Antibody mutations against a DUF4440 domain-containing protein from Alphaproteobacteria

Target sequence: MSEHQESIDAAMAILDDFMRSLNASDEAGVNQSFNFPHVRFTGGGDVKIFPEPGDYHLSYFRERTEADGWRRSDWDRREVIHAGPNKVHFDTQFSRYRADGSVIGSYTSIYIVTCLDGKWGIQARSSYAL

Starting antibody Fv: VH: EVQLVESGGGLVKPGGSLKLSCAASGFYLYQNRMSWVRQTPEKRLEWVAMINLSGDEKYYPDSVKGRFTISRDNAKNTLYLQMSSLRSEDTAMYYCARSDPIFKRSYWGQGTLVTVSA VL: DIQMTQSPASQSASLGESVTITCLASQTIDDFLAWYQQKPGKSPQLLIYAATNLADGVPSRFSGSGSGTKFSFKISSLQAEDFVSYYCQQKYMSTRTFGGGTKLEIK

This is the structural model for those sequences.
């Protein structure tokens, strides 16, 4: 067991909620898995900022991924870099899949999950995915 | 250091059941996609089960679907393979392994032998 | 399921020679192919991931190439410890399938 295991477990659950919500096209669930302001450093070098709850729209994701035949994403690995009482940094990899289960691509990412006023959420992420 | 240690293999009659265990140390199972892979006496490698990080997606080839179930216990950091309706062709060395599409380093256990014979 | 046809099933060679092993996929698997080495009595060990990339700690005499449906694995300047078995595996579909294996034997 690692120091700050309760923080790690809570942050892992948030990453699961994010992925589940994304795969279910549940925009409210995706926003709920974030802390705001939410920041994404994209694989294309852009910085996307979502200042307030509800600012993330699934159309943003779908416009980037629909041409590739995206059906779902899933985590390949999630390793803790640093953990504290209110923040966990992850080195992750996730993969995007087509409806037939074939892999579109696999992408490394950094995820920063924070606890603000008792609520865990993804505050920032930097990924090699567009 | 990363270790995967399989146990629970043995001799069982056709139609029987057996539950394999894989104890993980040096990492946590919920951090990684995990699989069971078997090697037959003819040295063929066959994937038989995979579980995603959250545990809500489980995958099996047709040859074992409905007979084998992968599961894990995060508190014990242990992966399981429940096997039922065993057949002689299920005789193999069973390995647990970390599994992802582009992992730079893979880890496999040393295996546990399952023999299905009358 | 994606069938992986690995050839040859066995190969004889001398120390210092080079060998090439081939895997053919029944459909495109892009570059989601791995190569494993298996020593007697041991579990498989990753050598190559994503068709061309050396896994951590793998000597540079090992190399992989190919994409789509045809893949090659080459060992240059064979060492005594290289005369073991090798397997390819596709990671394109969740139904991970392996090639039939190649046993490399010393002449």

The site centers on target strands carrying Arg72, Asp74 through Glu79, Gln93 and Tyr97, bordered by a helix bearing Met12 and a loop around Val103. The heavy chain covers the charged strand residues and the helix, while the light chain meets the loop. Antibody residues carry the prefix H: or L:, target residues have none, and numbering is sequential along each chain. Nothing here is measured: all structures and effects on binding are computed.

1. How does H:D56S/L:Y92W compare with the starting design, the first baseline? It is predicted to bind far worse. L:Tyr92 hydrogen-bonds to Arg98, rests against Ser102 and pairs backbones with Val103, whereas H:Asp56 has no lasting contact. That makes the bulkier tryptophan the likelier cause, but the mutant cannot be placed reliably and neither mutation is tested alone.

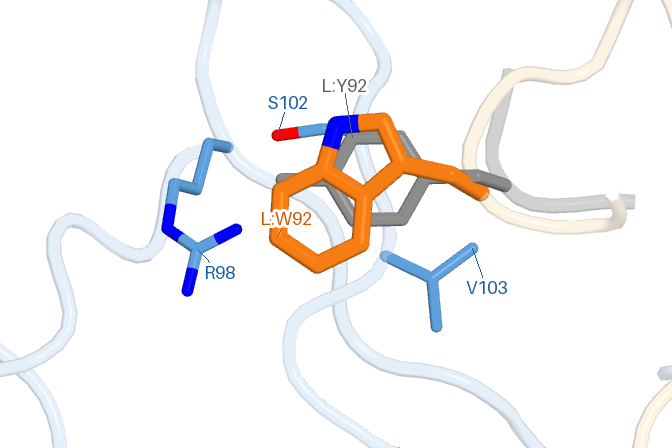
L:Y92W is shown with the old side chain in gray, the new in orange, and target Arg98, Ser102 and Val103 in blue. Each close-up shows one of several predicted models, with close polar atoms joined by dashes; the description keeps to bonds found in a majority of the models.

2. What does L:Y92D/L:M93K do in CDR-L3? The calculation strongly disfavors it and finds no dependable binding geometry. Charges replace both the tyrosine ring and the methionine lying against Gly101 and Ser102. This loop may prefer uncharged partners, though either mutation could be responsible.

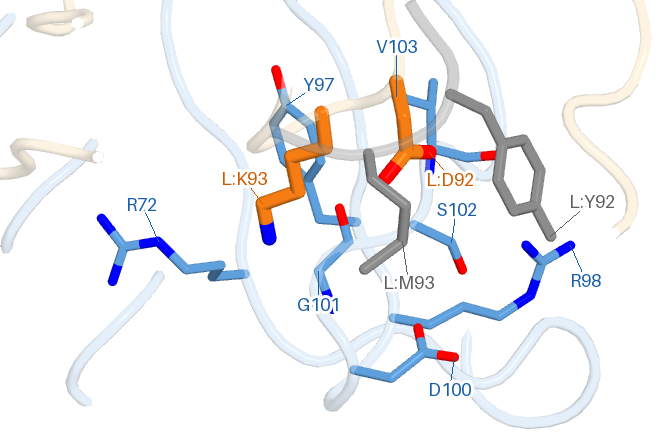
L:Y92D/L:M93K is overlaid on the baseline pose near Arg98, Gly101, Ser102 and Val103.

3. What follows from L:F32L in CDR-L1? It is predicted to be neutral and is not kept. Leucine contacts Val103 as phenylalanine does, so a smaller hydrophobic side chain apparently suffices. Elsewhere, H:Arg33 loses its salt bridge to Asp74.

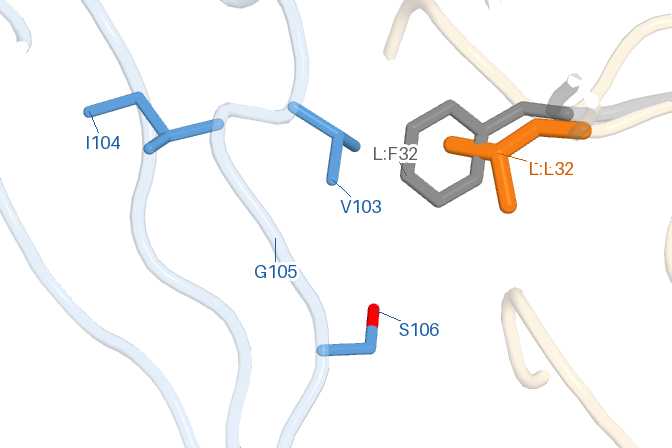
L:F32L appears beside Val103 through Ser106.

4. How does H:N52H fare in CDR-H2? Predicted binding is much worse. Asparagine sits against Asp74 and hydrogen-bonds to it. The larger ring may be unable to reproduce that fit, although the mutant's placement is too uncertain to tell.

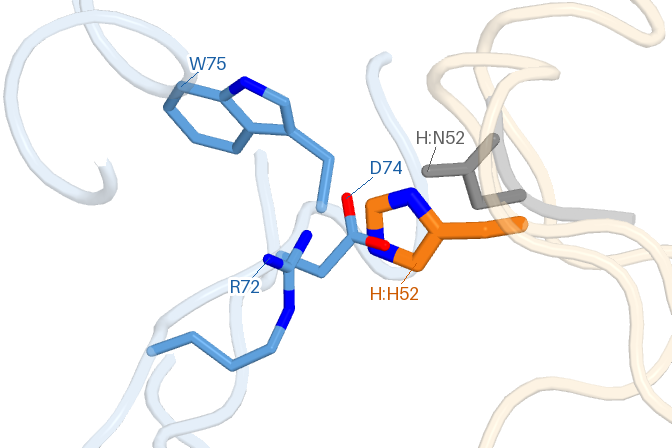
H:N52H is superimposed on the baseline pose by Arg72, Asp74 and Trp75.

5. What happens with L:Y92H alone? It is predicted to be strongly deleterious, with no trustworthy model of the complex. Histidine is shorter than tyrosine and may fail to reach Arg98. Like tryptophan and aspartate, it lacks the phenolic hydroxyl, which suggests that this position needs more than an aromatic ring.

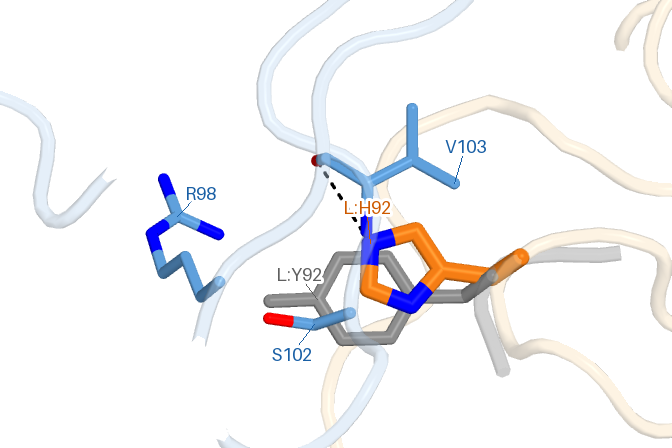
L:Y92H is drawn with Arg98, Ser102 and Val103.

6. What is the effect of H:L53H in CDR-H2? The mutant is predicted to bind worse. Leucine lies along Trp75, Asp76, Arg77 and Arg78, while histidine's contacts remain unresolved. A larger, more polar side chain probably fits this stretch of strand less well.

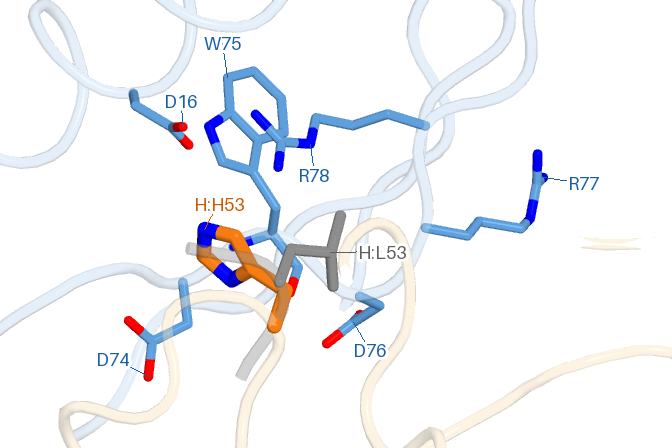
H:L53H is shown near Asp16 and Asp74 through Arg78.

7. How does H:L53P do at the same position? It is strongly favored by the calculation and becomes the baseline. Proline gives up Arg77 but stays against Trp75, Asp76 and Arg78. Meanwhile H:Arg33 settles onto Asp76, H:Ser54 gains a hydrogen bond to Asp16, and the H:Ile102 backbone gains one to Gln93. The compact, rigid ring may hold the loop in a shape that seats other residues better.

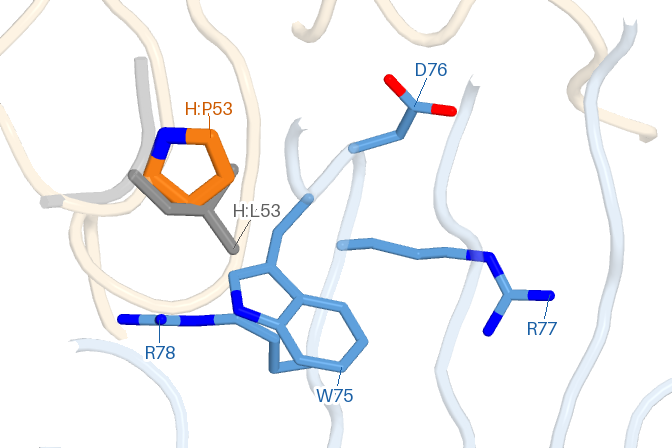
H:L53P faces Trp75 through Arg78.

8. What comes of L:K91R in CDR-L3? It is predicted to be deleterious. Both side chains are positive and only graze Val103. Elsewhere, H:Ser54 loses its bond to Asp16, while H:Tyr28, H:Gln31 and H:Asp100 gain contacts. These mixed shifts offer no clear explanation.

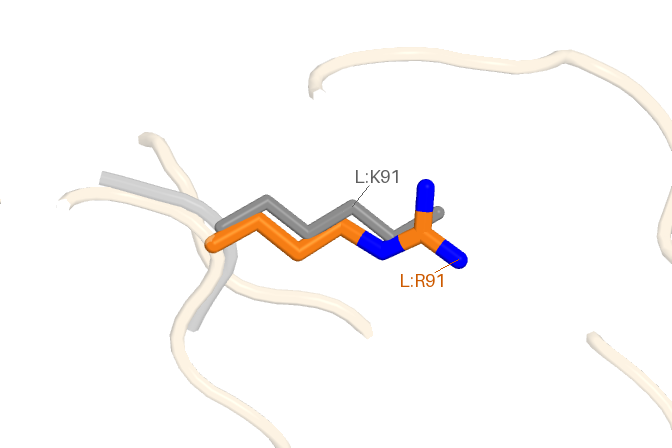
L:K91R has no target residue close enough to draw.

9. How does the calculation treat H:R33Y/H:D100H? The pair is heavily disfavored. In CDR-H1, H:Arg33 forms salt bridges with Asp74 and Asp76 and hydrogen-bonds to Tyr97 and the strand backbone. In CDR-H3, H:Asp100 forms a salt bridge with Arg77. Removing these complementary charges plausibly explains why no reliable complex emerges, but their shares cannot be separated.

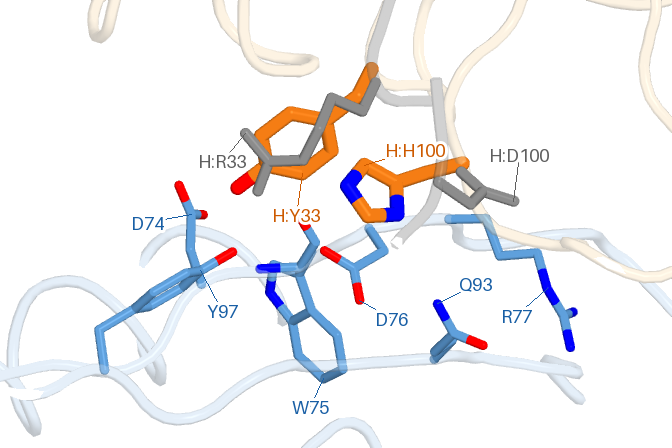
H:R33Y/H:D100H is overlaid on the baseline pose near Asp74, Asp76, Arg77 and Tyr97.

10. What results from H:Y30S/L:F32Y, in the first CDR of each chain? This mutant is predicted to bind better, and both mutations are carried forward. H:Ser30 keeps the backbone bond to Arg78 but loses tyrosine's contacts with Gln5 and Met12. L:Tyr32 retains Val103 and trades Gly105 for Ser106, hydrogen-bonding to its side chain and backbone, while L:Tyr92 gains packing against Val103. The new hydroxyl on L:Tyr32 may help, but no mutant isolates it.

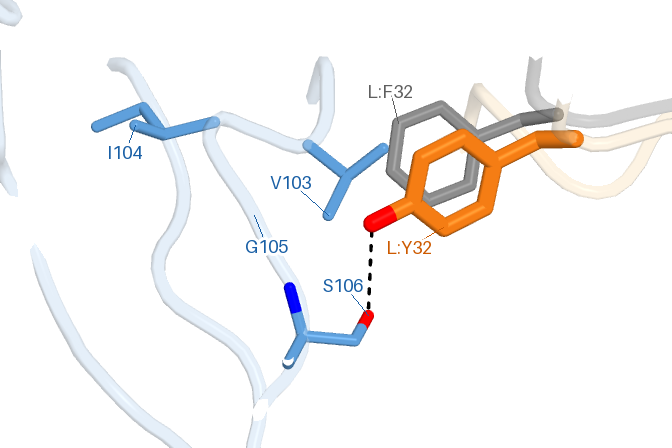
L:F32Y lies alongside Val103 through Ser106.

11. Does H:I102T change the prediction in CDR-H3? Yes, it is disfavored. Isoleucine only brushes Arg77 and Gln93, whereas the smaller, polar threonine hydrogen-bonds to Gln93 and meets Leu130. The contacts do not explain the decline, a reminder that an added bond need not improve a design.

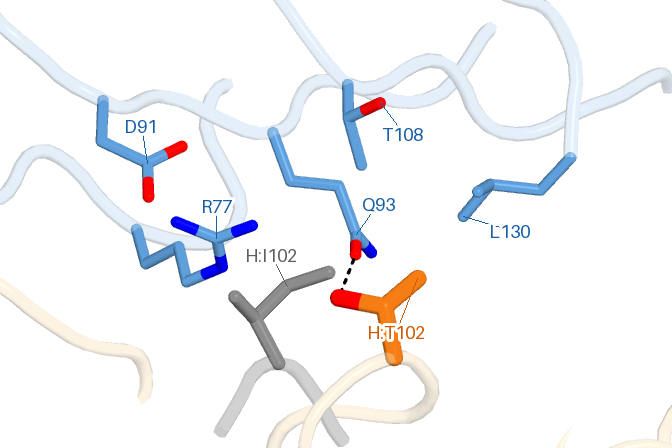
H:I102T is drawn among Arg77, Gln93 and Leu130.

12. What about H:I102L/L:S94N? It is predicted to be neutral, so the baseline stands. Leucine, like isoleucine, makes only glancing contact. In CDR-L3, serine skims Gly101, while asparagine reaches Tyr97 to pack and hydrogen-bond. The H:Pro101 backbone also gains a bond to Gln93. The mutations may each matter little, or may cancel.

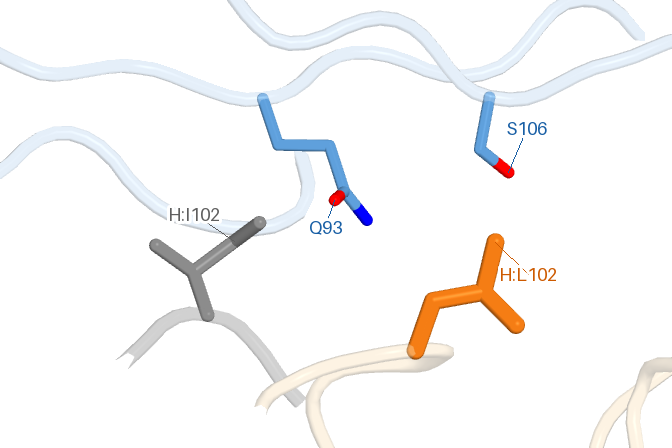
H:I102L is shown by Gln93 and Ser106, with the earlier antibody laid onto the new pose.

13. How does H:S54Y fare beside the target helix? It is predicted to bind far worse. Serine hydrogen-bonds to Asp16, whereas tyrosine leans against that residue and bonds to Arg20 instead. Neighboring H:Pro53 loses contact with Arg78, suggesting that the large ring disturbs the seating of CDR-H2.

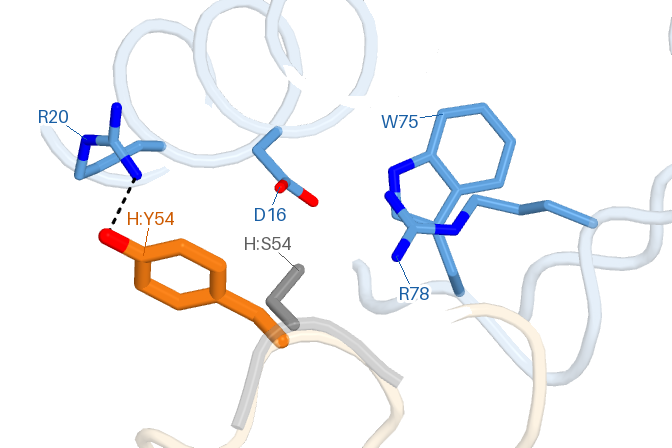
H:S54Y appears with Asp16, Arg20, Trp75 and Arg78.

14. What does H:S54G/L:K91R do? The calculation disfavors it. Glycine has no hydroxyl for Asp16 and scarcely contacts it or Arg78. L:Arg91 remains at the fringe of Val103, and L:Tyr92 loses its packing there. The missing hydrogen bond may matter, but L:K91R is also disfavored alone on an earlier baseline, so glycine's part is uncertain.

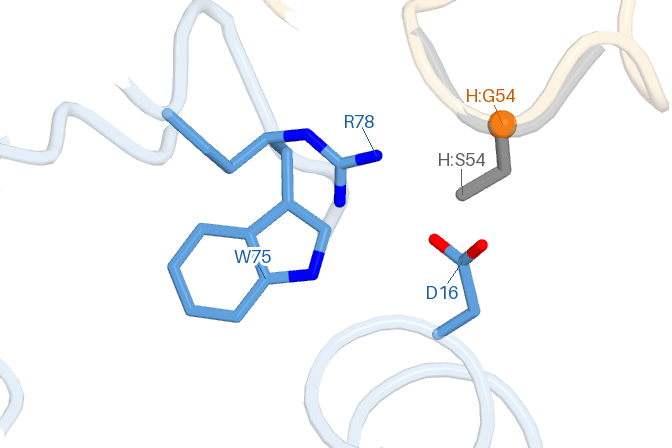
H:S54G is seen near Asp16, Trp75 and Arg78.

15. What is the outcome of L:S94T? It is predicted to be beneficial and joins the baseline. Serine's faint contact with Gly101 gives way to threonine packing against Tyr97. Its added methyl group probably suits the aromatic surface. Asparagine also reaches Tyr97 in mutant 12 without a net gain, but it is more polar and is accompanied by another mutation.

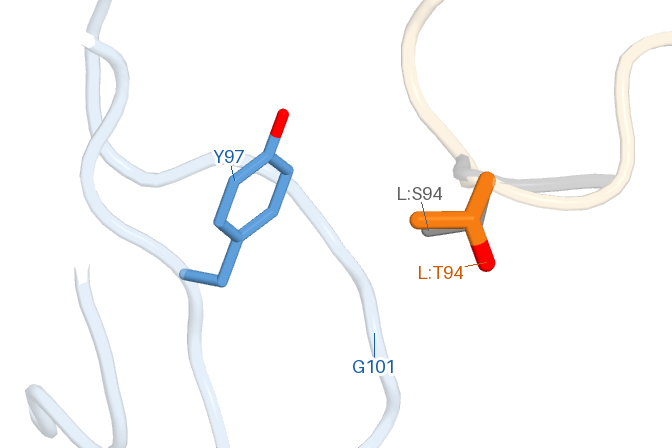
L:S94T is shown with Tyr97 and Gly101.

16. How does H:F103A affect CDR-H3? Predicted binding is about the same, and phenylalanine stays. Its ring rests against Arg77, while alanine has no persistent target contact. H:Asp100 gains packing against Asp76, which may compensate, or the ring may simply contribute little.

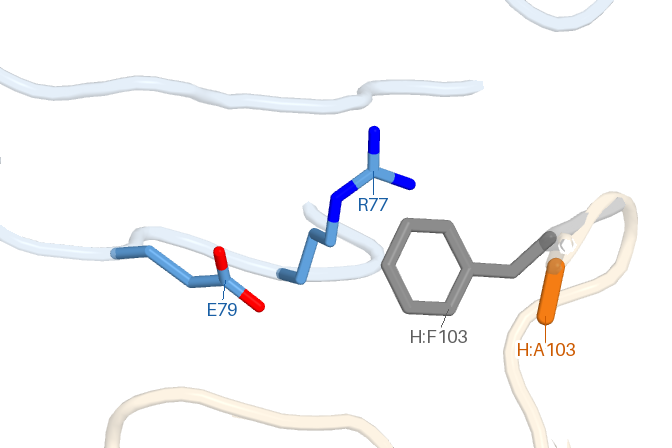
H:F103A is drawn beside Arg77 and Glu79.

17. What happens with H:K104S, one residue along? It is predicted to be deleterious. Neither lysine nor serine holds a contact with the target, yet H:Arg33 trades its hydrogen bond to the Trp75 backbone for one to Tyr97. An indirect effect on loop shape or charge is possible, though the contacts leave the cause open.

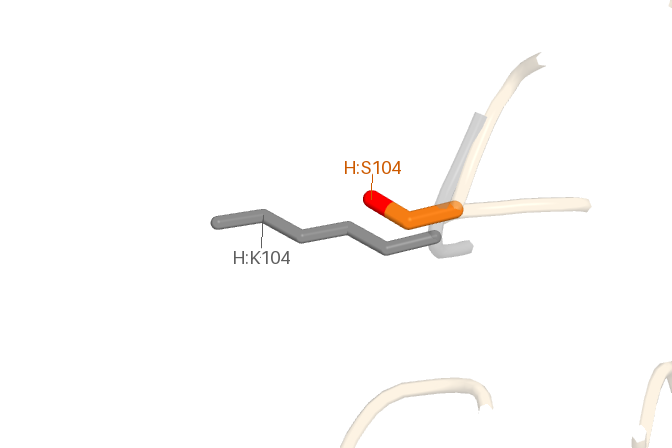
H:K104S is shown with no target residue in drawing range.

The best design carries H:Y30S/H:L53P/L:F32Y/L:S94T and is predicted to bind far better than the start, with a confidently modelled interface: VH: EVQLVESGGGLVKPGGSLKLSCAASGFYLSQNRMSWVRQTPEKRLEWVAMINPSGDEKYYPDSVKGRFTISRDNAKNTLYLQMSSLRSEDTAMYYCARSDPIFKRSYWGQGTLVTVSA VL: DIQMTQSPASQSASLGESVTITCLASQTIDDYLAWYQQKPGKSPQLLIYAATNLADGVPSRFSGSGSGTKFSFKISSLQAEDFVSYYCQQKYMTTRTFGGGTKLEIK

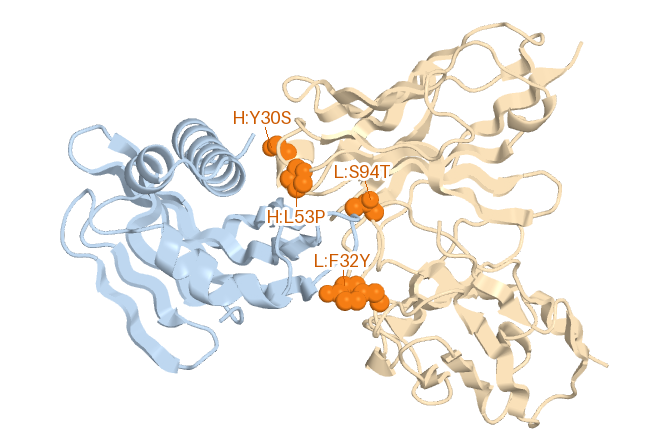
The whole complex shows the target in pale blue, the antibody in pale orange and the mutated side chains as orange spheres.

The predictions favor a binder that matches the charges on the target's strands: H:Arg33 opposite Asp74 and Asp76, H:Glu57 opposite Arg72, and H:Arg98 opposite Glu79, though the last two are never varied. Backbone hydrogen bonds from CDR-H1 to Asp76 and Arg78 accompany these pairs. In CDR-H2 the calculation prefers compact side chains, with the H:Asn52 amide bonding to Asp74, the H:Ser54 hydroxyl bonding to Asp16, and rigid H:Pro53, the largest predicted gain, lying against the strand.

On the light chain, the predictions favor uncharged side chains around the Val103 loop and its flanking strands: L:Tyr92 reaching Arg98, L:Met93 against Gly101 and Ser102, and small, branched L:Thr94 against Tyr97. L:Tyr32 adds bonds to Ser106, but is tested only together with H:Ser30. The ring of H:Phe103 appears dispensable.

The calculation argues against bulky aromatic rings at heavy positions 52 to 54, replacing L:Tyr92, and removing the charges of H:Arg33 and H:Asp100 together. It also disfavors H:I102T, H:K104S and L:K91R, so a side chain with little direct contact is not necessarily free to change.